Designing a minibinder against a CBS domain-containing protein

The target is a CBS domain-containing protein from Gammaproteobacteria, possibly just one domain of it.

Target sequence: MRPVTAVPESKRLNVLLREFRQNRNHMAIVIDEYGGIAGLITIEDVLEEIVGEIEDETDVEEGQLIRPVNDSSFLVEALTPIEDFNAFFGTRFSDEEFDTIGGLVINAFGQLPTRNQSIRLDQFQFKVVHADERRLTRLRVTTGAADASN

Starting minibinder, 85 residues: SKEEQKKILVSFLSFLRELAVKRLKKKPGNLDLKTLIFLIDQIINSEDPLKAAQAFINMVKKNAGKVSKSVIRFAYVLDIMVNDQ

Folding the sequences together gives this model.
């Protein structure tokens, strides 16, 4: 996975908007210049690009590592143990190489990602909500299903 | 055709508006969201949405130093939807 900074953000938007024009698809897979998958982009990403990052009013100070935002979307702290993530979502991501979901996601990107970059792992979209120069701190996790509990 | 292009533009803007309204409910004081919703409504409710979108794009290009970054970014998105092949 190559960094998004190697592929201009305007190029990613063009791919999605063309896909919408041609096929009415609300998402698109972004391919980098080397033919690899650079990520996934949605019309919600277009909104974020236009108005910038919008913080939820449900900011939580309770220390909860996984917090629902809506029926299919969750805020997940990057330091969440992979074991806890797996238990919550019913997944089986390996915790042998990384202890936290943030480490697993950084590895999937191939480097430290920046805000608004996203990647799909299994049935989940992981979008970077907050990262600084040294670490990833918070993710938005979106499922394909309307009900994550199944 | 021009009618299909209009339908595509209106469909896109309607969906973008829906997302913006949803986000505004969570952050009701956000001026950029309010402005975006207003601009979308001006285009969708116009007599000719394609012409209105193009007029907006042209106005932003002429006034790039006088409008906000969110307005510029919206005009860029519109330009792709209306004029990109």
């Amino acid at each position: 996975m190559r960094p998004v900074t190697a592929v201009p953000e305007s190029k990613r938007l063009n791919v999605l908007l063309r896909e919408f024009r041609q096929n009415r698809n609300h998402m698109a897979i972004v391919i980098d210049e080397y033919g690899g998958i650079a990520g996934l982009i949605t019309i919600e990403d277009v909104l974020e690009e236009i108005v910038g990052e919008i913080e939820d009013e449900t900011d939580v100070e309770e220390g909860q590592l996984i917090r629902p935002v809506n029926d299919s979307s969750f805020l997940v702290e990057a330091l969440t143990p992979i074991e806890d993530f797996n238990a919550f979502f019913g997944t089986r991501f390996s915790d042998e190489e990384f202890d936290t979901i943030g480490g697993l996601v950084i590895n999937a990107f191939g480097q430290l990602p920046t805000r608004n970059q996203s990647i799909r792992l299994d049935q989940f979209q992981f979008k970077v909500v907050h990262a600084d120069e040294r670490r990833l701190t918070r993710l938005r996790v979106t499922t394909g299903a309307a009900d994550a509990s199944n | 055709s021009k009618e299909e292009q209009k339908k595509i533009l209106v469909s896109f803007l309607s969906f973008l508006r829906e997302l913006a309204v949803k986000r505004l409910k969570k952050k009701p004081g956000n001026l950029d969201l309010k402005t975006l919703i207003f601009l979308i409504d001006q285009i969708i409710n116009s007599e000719d949405p394609l012409k209105a979108a193009q007029a907006f794009i042209n106005m932003v290009k002429k006034n790039a130093g006088k409008v906000s970054k969110s307005v510029i970014r919206f005009a860029y998105v519109l330009d792709i939807m209306v004029n990109d092949q």

The site at the outset is a largely helical surface, where target residues L17, F20, I43, V46, L47, I50 and V51 offer hydrophobic side chains beside the charged R18, R21 and E48. Nothing here has been measured: the structures and all effects on binding are computed predictions. Each mutant is made from, and compared with, the best design so far, called the incumbent.

Problem. Binder R73, on helix 4, rests against target I50. Does R73N affect binding?

Solution. It doesn't appear to in the prediction, so the incumbent stays. N73 keeps the I50 contact and hydrogen bonds to the backbone of target E49, while binder S70 loses touch with I50. Gain and loss may cancel.

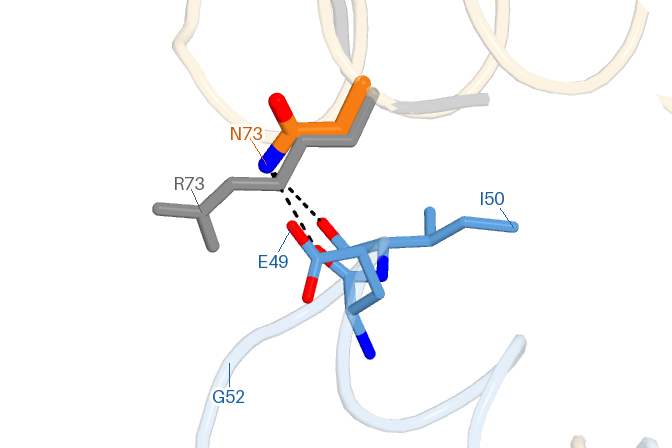
R73N, with the old side chain in gray, the new one in orange, and target E49, I50 and G52 in blue. The close-ups each come from a single predicted structure, whose polar contacts are dashed; some don't hold up in repeat predictions, and the text doesn't count them.

Problem. On binder helix 4, I80 touches target N14 and L17 and makes a backbone hydrogen bond to R21, while M81 lies against L17 and R21. Would I80M/M81E be a step backward?

Solution. Yes, predicted binding worsens, and the mutant cannot be placed reliably. A charge beside hydrophobic target L17 is a plausible cause, though either edit could be responsible.

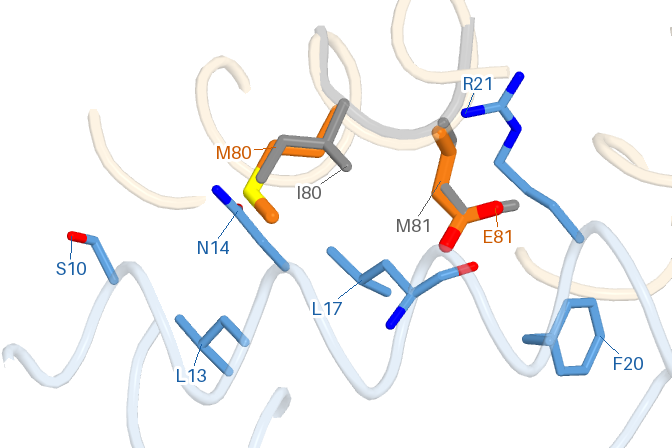
I80M/M81E laid onto the earlier pose, with target residues including N14, L17 and R21.

Problem. The binder's last residue, Q85, only grazes target R21. Does the Q85R mutant bind more tightly than the incumbent?

Solution. No, computed binding is essentially unchanged. R85 brushes target R18 and R21, the binder shifts, and its I80 loses contact with target N14. This tail position probably engages too little to matter.

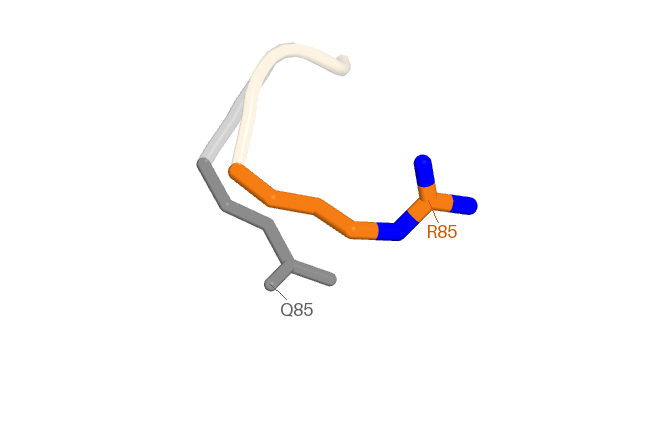
Q85R, with the old binder laid onto the new pose.

Problem. Binder F12, on helix 1, nestles among target L17, F20 and I43; binder P28, in a loop, has no lasting contact. If F12Y/P28Y were the only difference, would binding remain the same?

Solution. No, it is predicted to decrease, with no dependable pose. Tyrosine may bury a hydroxyl where position 12 meets only hydrocarbon, but the loop edit could also contribute.

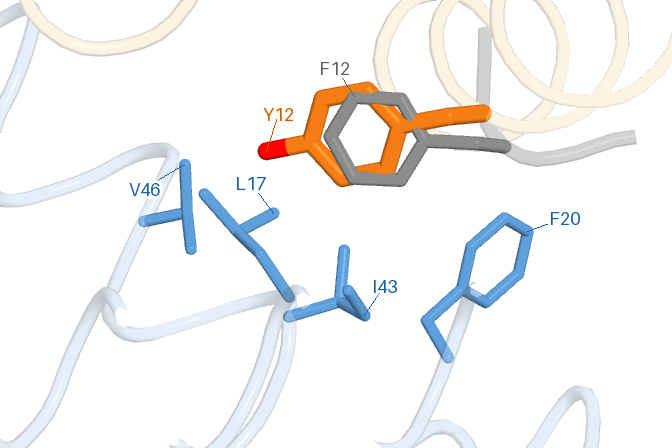
F12Y with target L17, F20, I43 and V46.

Problem. Binder L36, on helix 2, leans on target I50. Does L36G disrupt association?

Solution. Yes, modelled association suffers, and the binder's placement becomes uncertain. Glycine removes the side chain that meets I50 and tends to destabilize helices, so both packing and fold may pay.

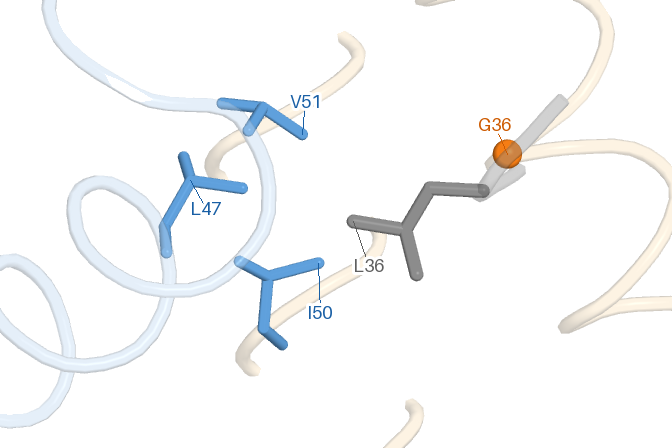
L36G laid onto the earlier pose, with target L47, I50 and V51.

Problem. Binder I8, on helix 1, contacts target F20 and R21, and binder L36 contacts target I50. Could you say whether I8W/L36Q is likely to hurt the interaction?

Solution. Yes, it is expected to hurt, and no trustworthy pose emerges. Tryptophan may crowd its neighbours, and glutamine, like glycine, may be a poor partner for I50. The two effects cannot be separated.

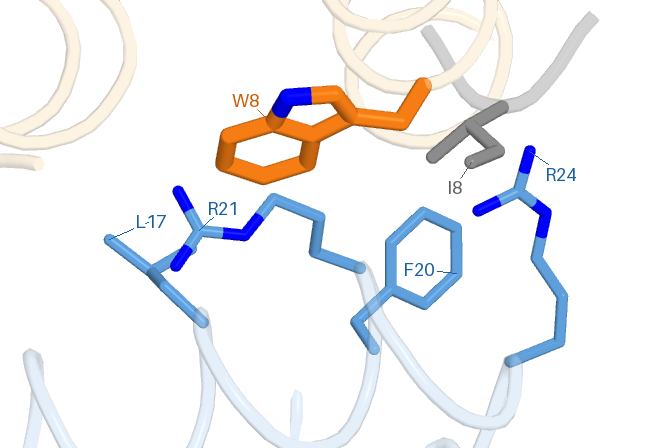
I8W with target L17, F20, R21 and R24.

Problem. Binder F15, on helix 1, sits against target H26 and I43, and binder R73 against target I50. Tell me whether F15K/R73I affects binding.

Solution. It seems to: predicted binding weakens, leaving the new contacts unclear. Lysine replaces an aromatic ring with a charge near I43, while branched isoleucine suits a helix less well than arginine. Either could be costly.

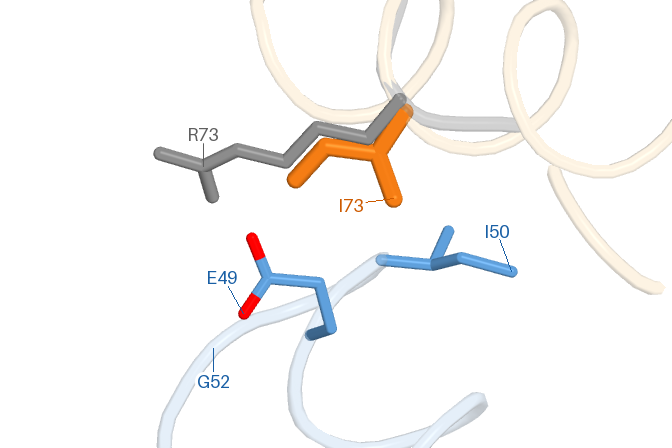
R73I laid onto the earlier pose, with target E49, I50 and G52.

Problem. Binder F74, on helix 4, also presses on target I50. Would F74M set the binder back?

Solution. No, the prediction is more like standing still. M74 still meets I50, and binder K27 picks up target I54. A flexible hydrophobic side chain apparently serves as well as the ring, but the edit is not kept.

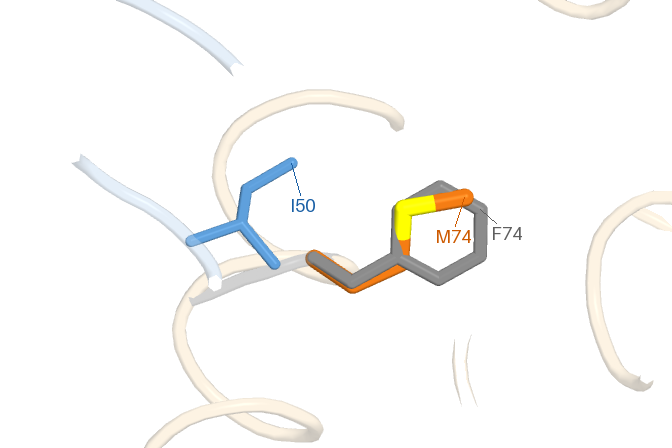
F74M beside target I50, with the old binder laid onto the new pose.

Problem. Binder K25, on helix 1, makes no consistent target contact. Does the K25Y mutant hold on more tightly?

Solution. No, modelled binding is about the same. Y25 finds no partner either, which probably explains why trading a charge for a ring matters so little.

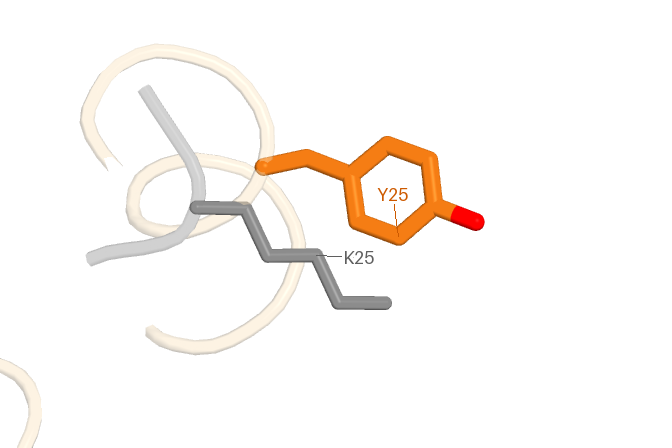
The K25Y edit on the binder.

Problem. Binder S11, on helix 1, skims target F20, and binder M81 lies against target L17 and R21. With S11N/M81E as the only difference, would binding hold steady?

Solution. No, computed binding falls, and the pose is unresolved. Both mutants carrying M81E fare worse, which casts suspicion on glutamate beside L17, although neither tests it alone.

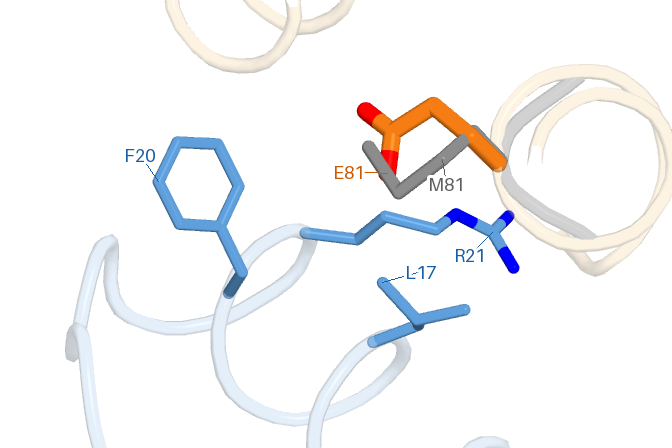
M81E laid onto the earlier pose, with target L17, F20 and R21.

Problem. Take binder S11 again, with its light touch on target F20. Does S11A disrupt association?

Solution. No, predicted association is unaffected. A11 only grazes target F20 and R24, so the position seems peripheral. Binder K27 gains target I54, and binder S70 loses target I50. The starting design remains the incumbent.

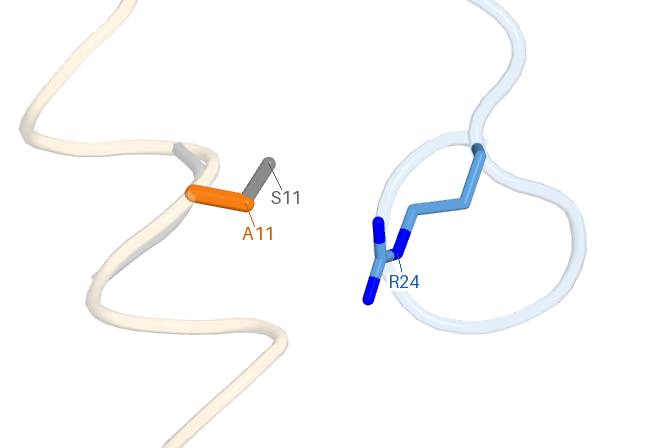
S11A near target R24, with the old binder laid onto the new pose.

Problem. Return to binder R73, resting on target I50. Is R73K likely to hurt the interaction?

Solution. No, it is predicted to help, and this mutant becomes the incumbent. K73 keeps I50, hydrogen bonds to the backbone of target E49, and forms a salt bridge with its side chain. Asparagine makes the backbone bond without benefit, so the charge pairing is the likelier source of the gain.

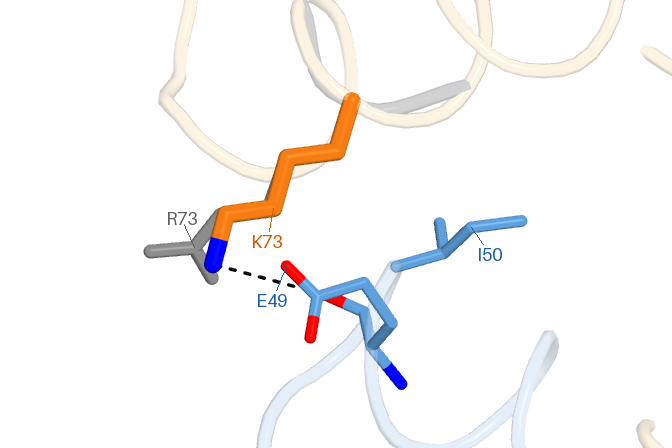
R73K beside target E49 and I50, with the old binder laid onto the new pose.

Problem. Binder loop residue P28 has no regular partner on the target. Does P28V affect binding?

Solution. It seems to: modelled binding weakens. V28 has no partner either, the pose moves, and binder D84 regains a salt bridge to target R18 seen in the starting design. These contacts don't explain the loss; proline's rigidity may help shape the loop.

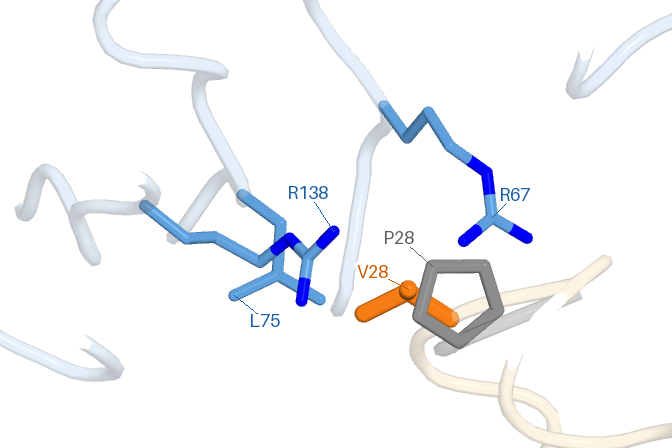
P28V with target R67, L75 and R138, the old binder laid onto the new pose.

Problem. Binder F15 touches target H26 and I43, while binder L31, on helix 2, has no stable contact. Would F15L/L31K be a step backward?

Solution. Yes, predicted binding worsens. L15 keeps H26 but loses I43, and K31 stays unengaged. Hydrogen bonds from binder K73 to the target E49 backbone and from binder Y76 to target N14 also disappear. Leucine may be too small to span both partners, though L31K could share the blame.

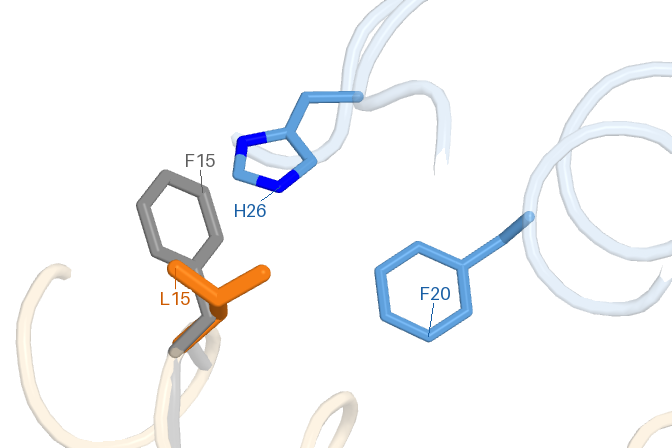
F15L with target F20 and H26, the old binder laid onto the new pose.

Problem. Binder N30, in a loop, just reaches target I54. Does the N30L mutant bind more tightly than the incumbent?

Solution. No; computed binding is weaker. L30 makes no lasting contact, the binder shifts, and its S70 trades packing against target I50 for a hydrogen bond to that residue's backbone. Asparagine may support a turn that leucine adopts less readily.

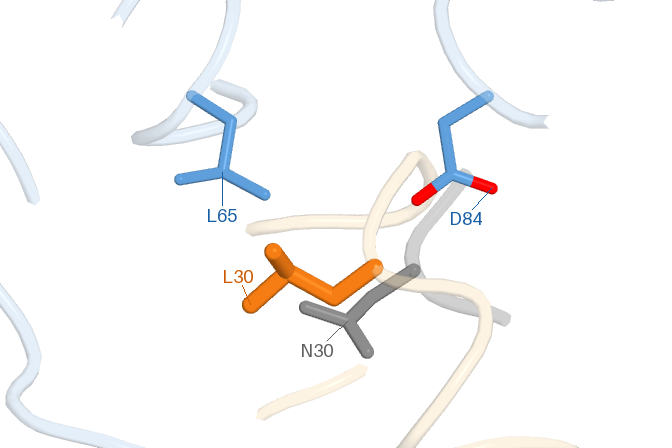
N30L with target L65 and D84, the old binder laid onto the new pose.

Problem. Neither binder Q42, on helix 2, nor binder K66, in a loop, consistently touches the target. If Q42N/K66R were the only difference, would binding remain the same?

Solution. No, it is predicted to increase greatly, and both edits join R73K in the incumbent. N42 hydrogen bonds to the backbone of target F88 and touches G90. R66 hydrogen bonds to the backbone of target G63, lies against target L65, and pairs with it backbone to backbone. Binder D84 also recovers its salt bridge to target R18. The gain probably comes from anchoring a second target surface, though neither edit can be credited alone.

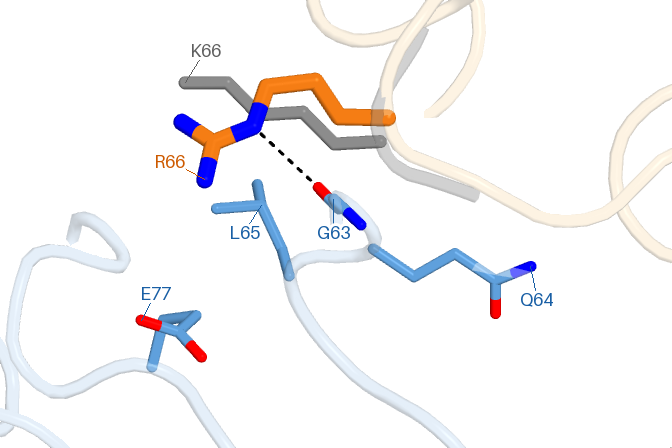
K66R with target G63, Q64, L65 and E77, the old binder laid onto the new pose.

Problem. Binder A55, on helix 3, brushes target A87, and binder K69, on helix 4, has no settled contact. Does A55L/K69R disrupt association?

Solution. Yes, modelled association weakens. R69 gains packing and a salt bridge with target D56, but L55 still only brushes A87, and binder K62 loses its packing against target D84. The bulkier leucine may disturb the fit nearby, but the contacts leave the cause open.

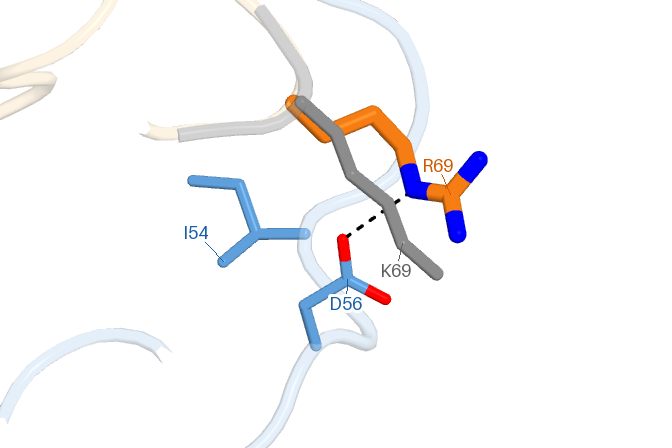
K69R with target I54 and D56.

Problem. Binder I8 now touches target F20, R21 and R24. Could you tell me whether I8T is likely to hurt the interaction?

Solution. No, it is expected to help, and the edit is kept. T8 retains those partners and adds a hydrogen bond to R24, although binder M81 loses contact with target F20. Threonine is branched like isoleucine but carries a hydroxyl, which plausibly suits this border between an aromatic ring and arginines.

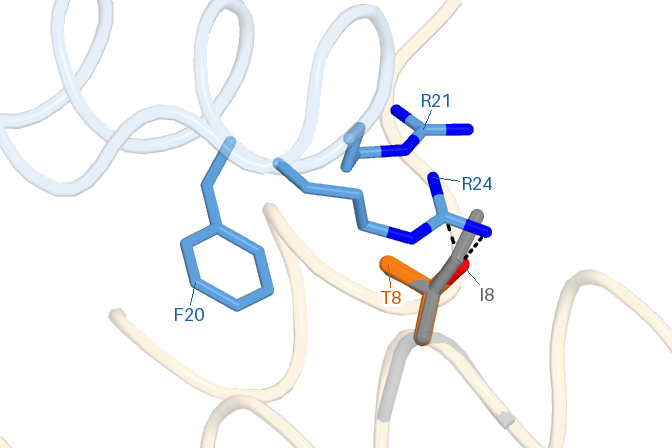
I8T with target F20, R21 and R24.

The best design overall is I8T/Q42N/K66R/R73K, predicted to bind far better than the start and with a confidently modelled interface.

Final sequence: SKEEQKKTLVSFLSFLRELAVKRLKKKPGNLDLKTLIFLIDNIINSEDPLKAAQAFINMVKKNAGRVSKSVIKFAYVLDIMVNDQ

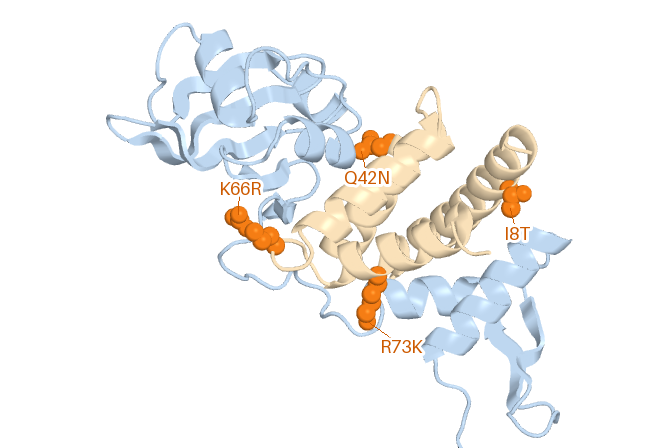
The final complex, with the target pale blue, the binder pale orange, and side chains that differ from the start as orange spheres.

What, then, does this target want? The predictions favor a hydrophobic core: binder F12, F15, L16 and L19 over target L17, F20, I43 and L47; binder L33, L36, F74 and V77 around target I50 and V51; and binder I80 and M81 against target L17. Methionine also serves at position 74. At the rim, they favor well-matched polar groups: threonine at binder position 8 for target R24, lysine at 73 for target E49, and salt bridges from binder R23 and D84 to target E48 and R18.

On the second surface, they favor binder N42 and R66 together, hydrogen bonding to the target backbone. Around these, binder F38, L39 and M59 cover target F88, binder L31 meets target P68 to N70, and binder K34, E47 and K62 pair with target D71, R92 and D84, respectively.

The predictions argue against glycine at binder position 36 and against aliphatic replacements for loop residues P28 and N30. Less certainly, since the evidence comes from paired edits, they discourage added polarity or charge at binder positions 12, 15, 36 and 81, a smaller side chain at 15, and extra bulk at 8.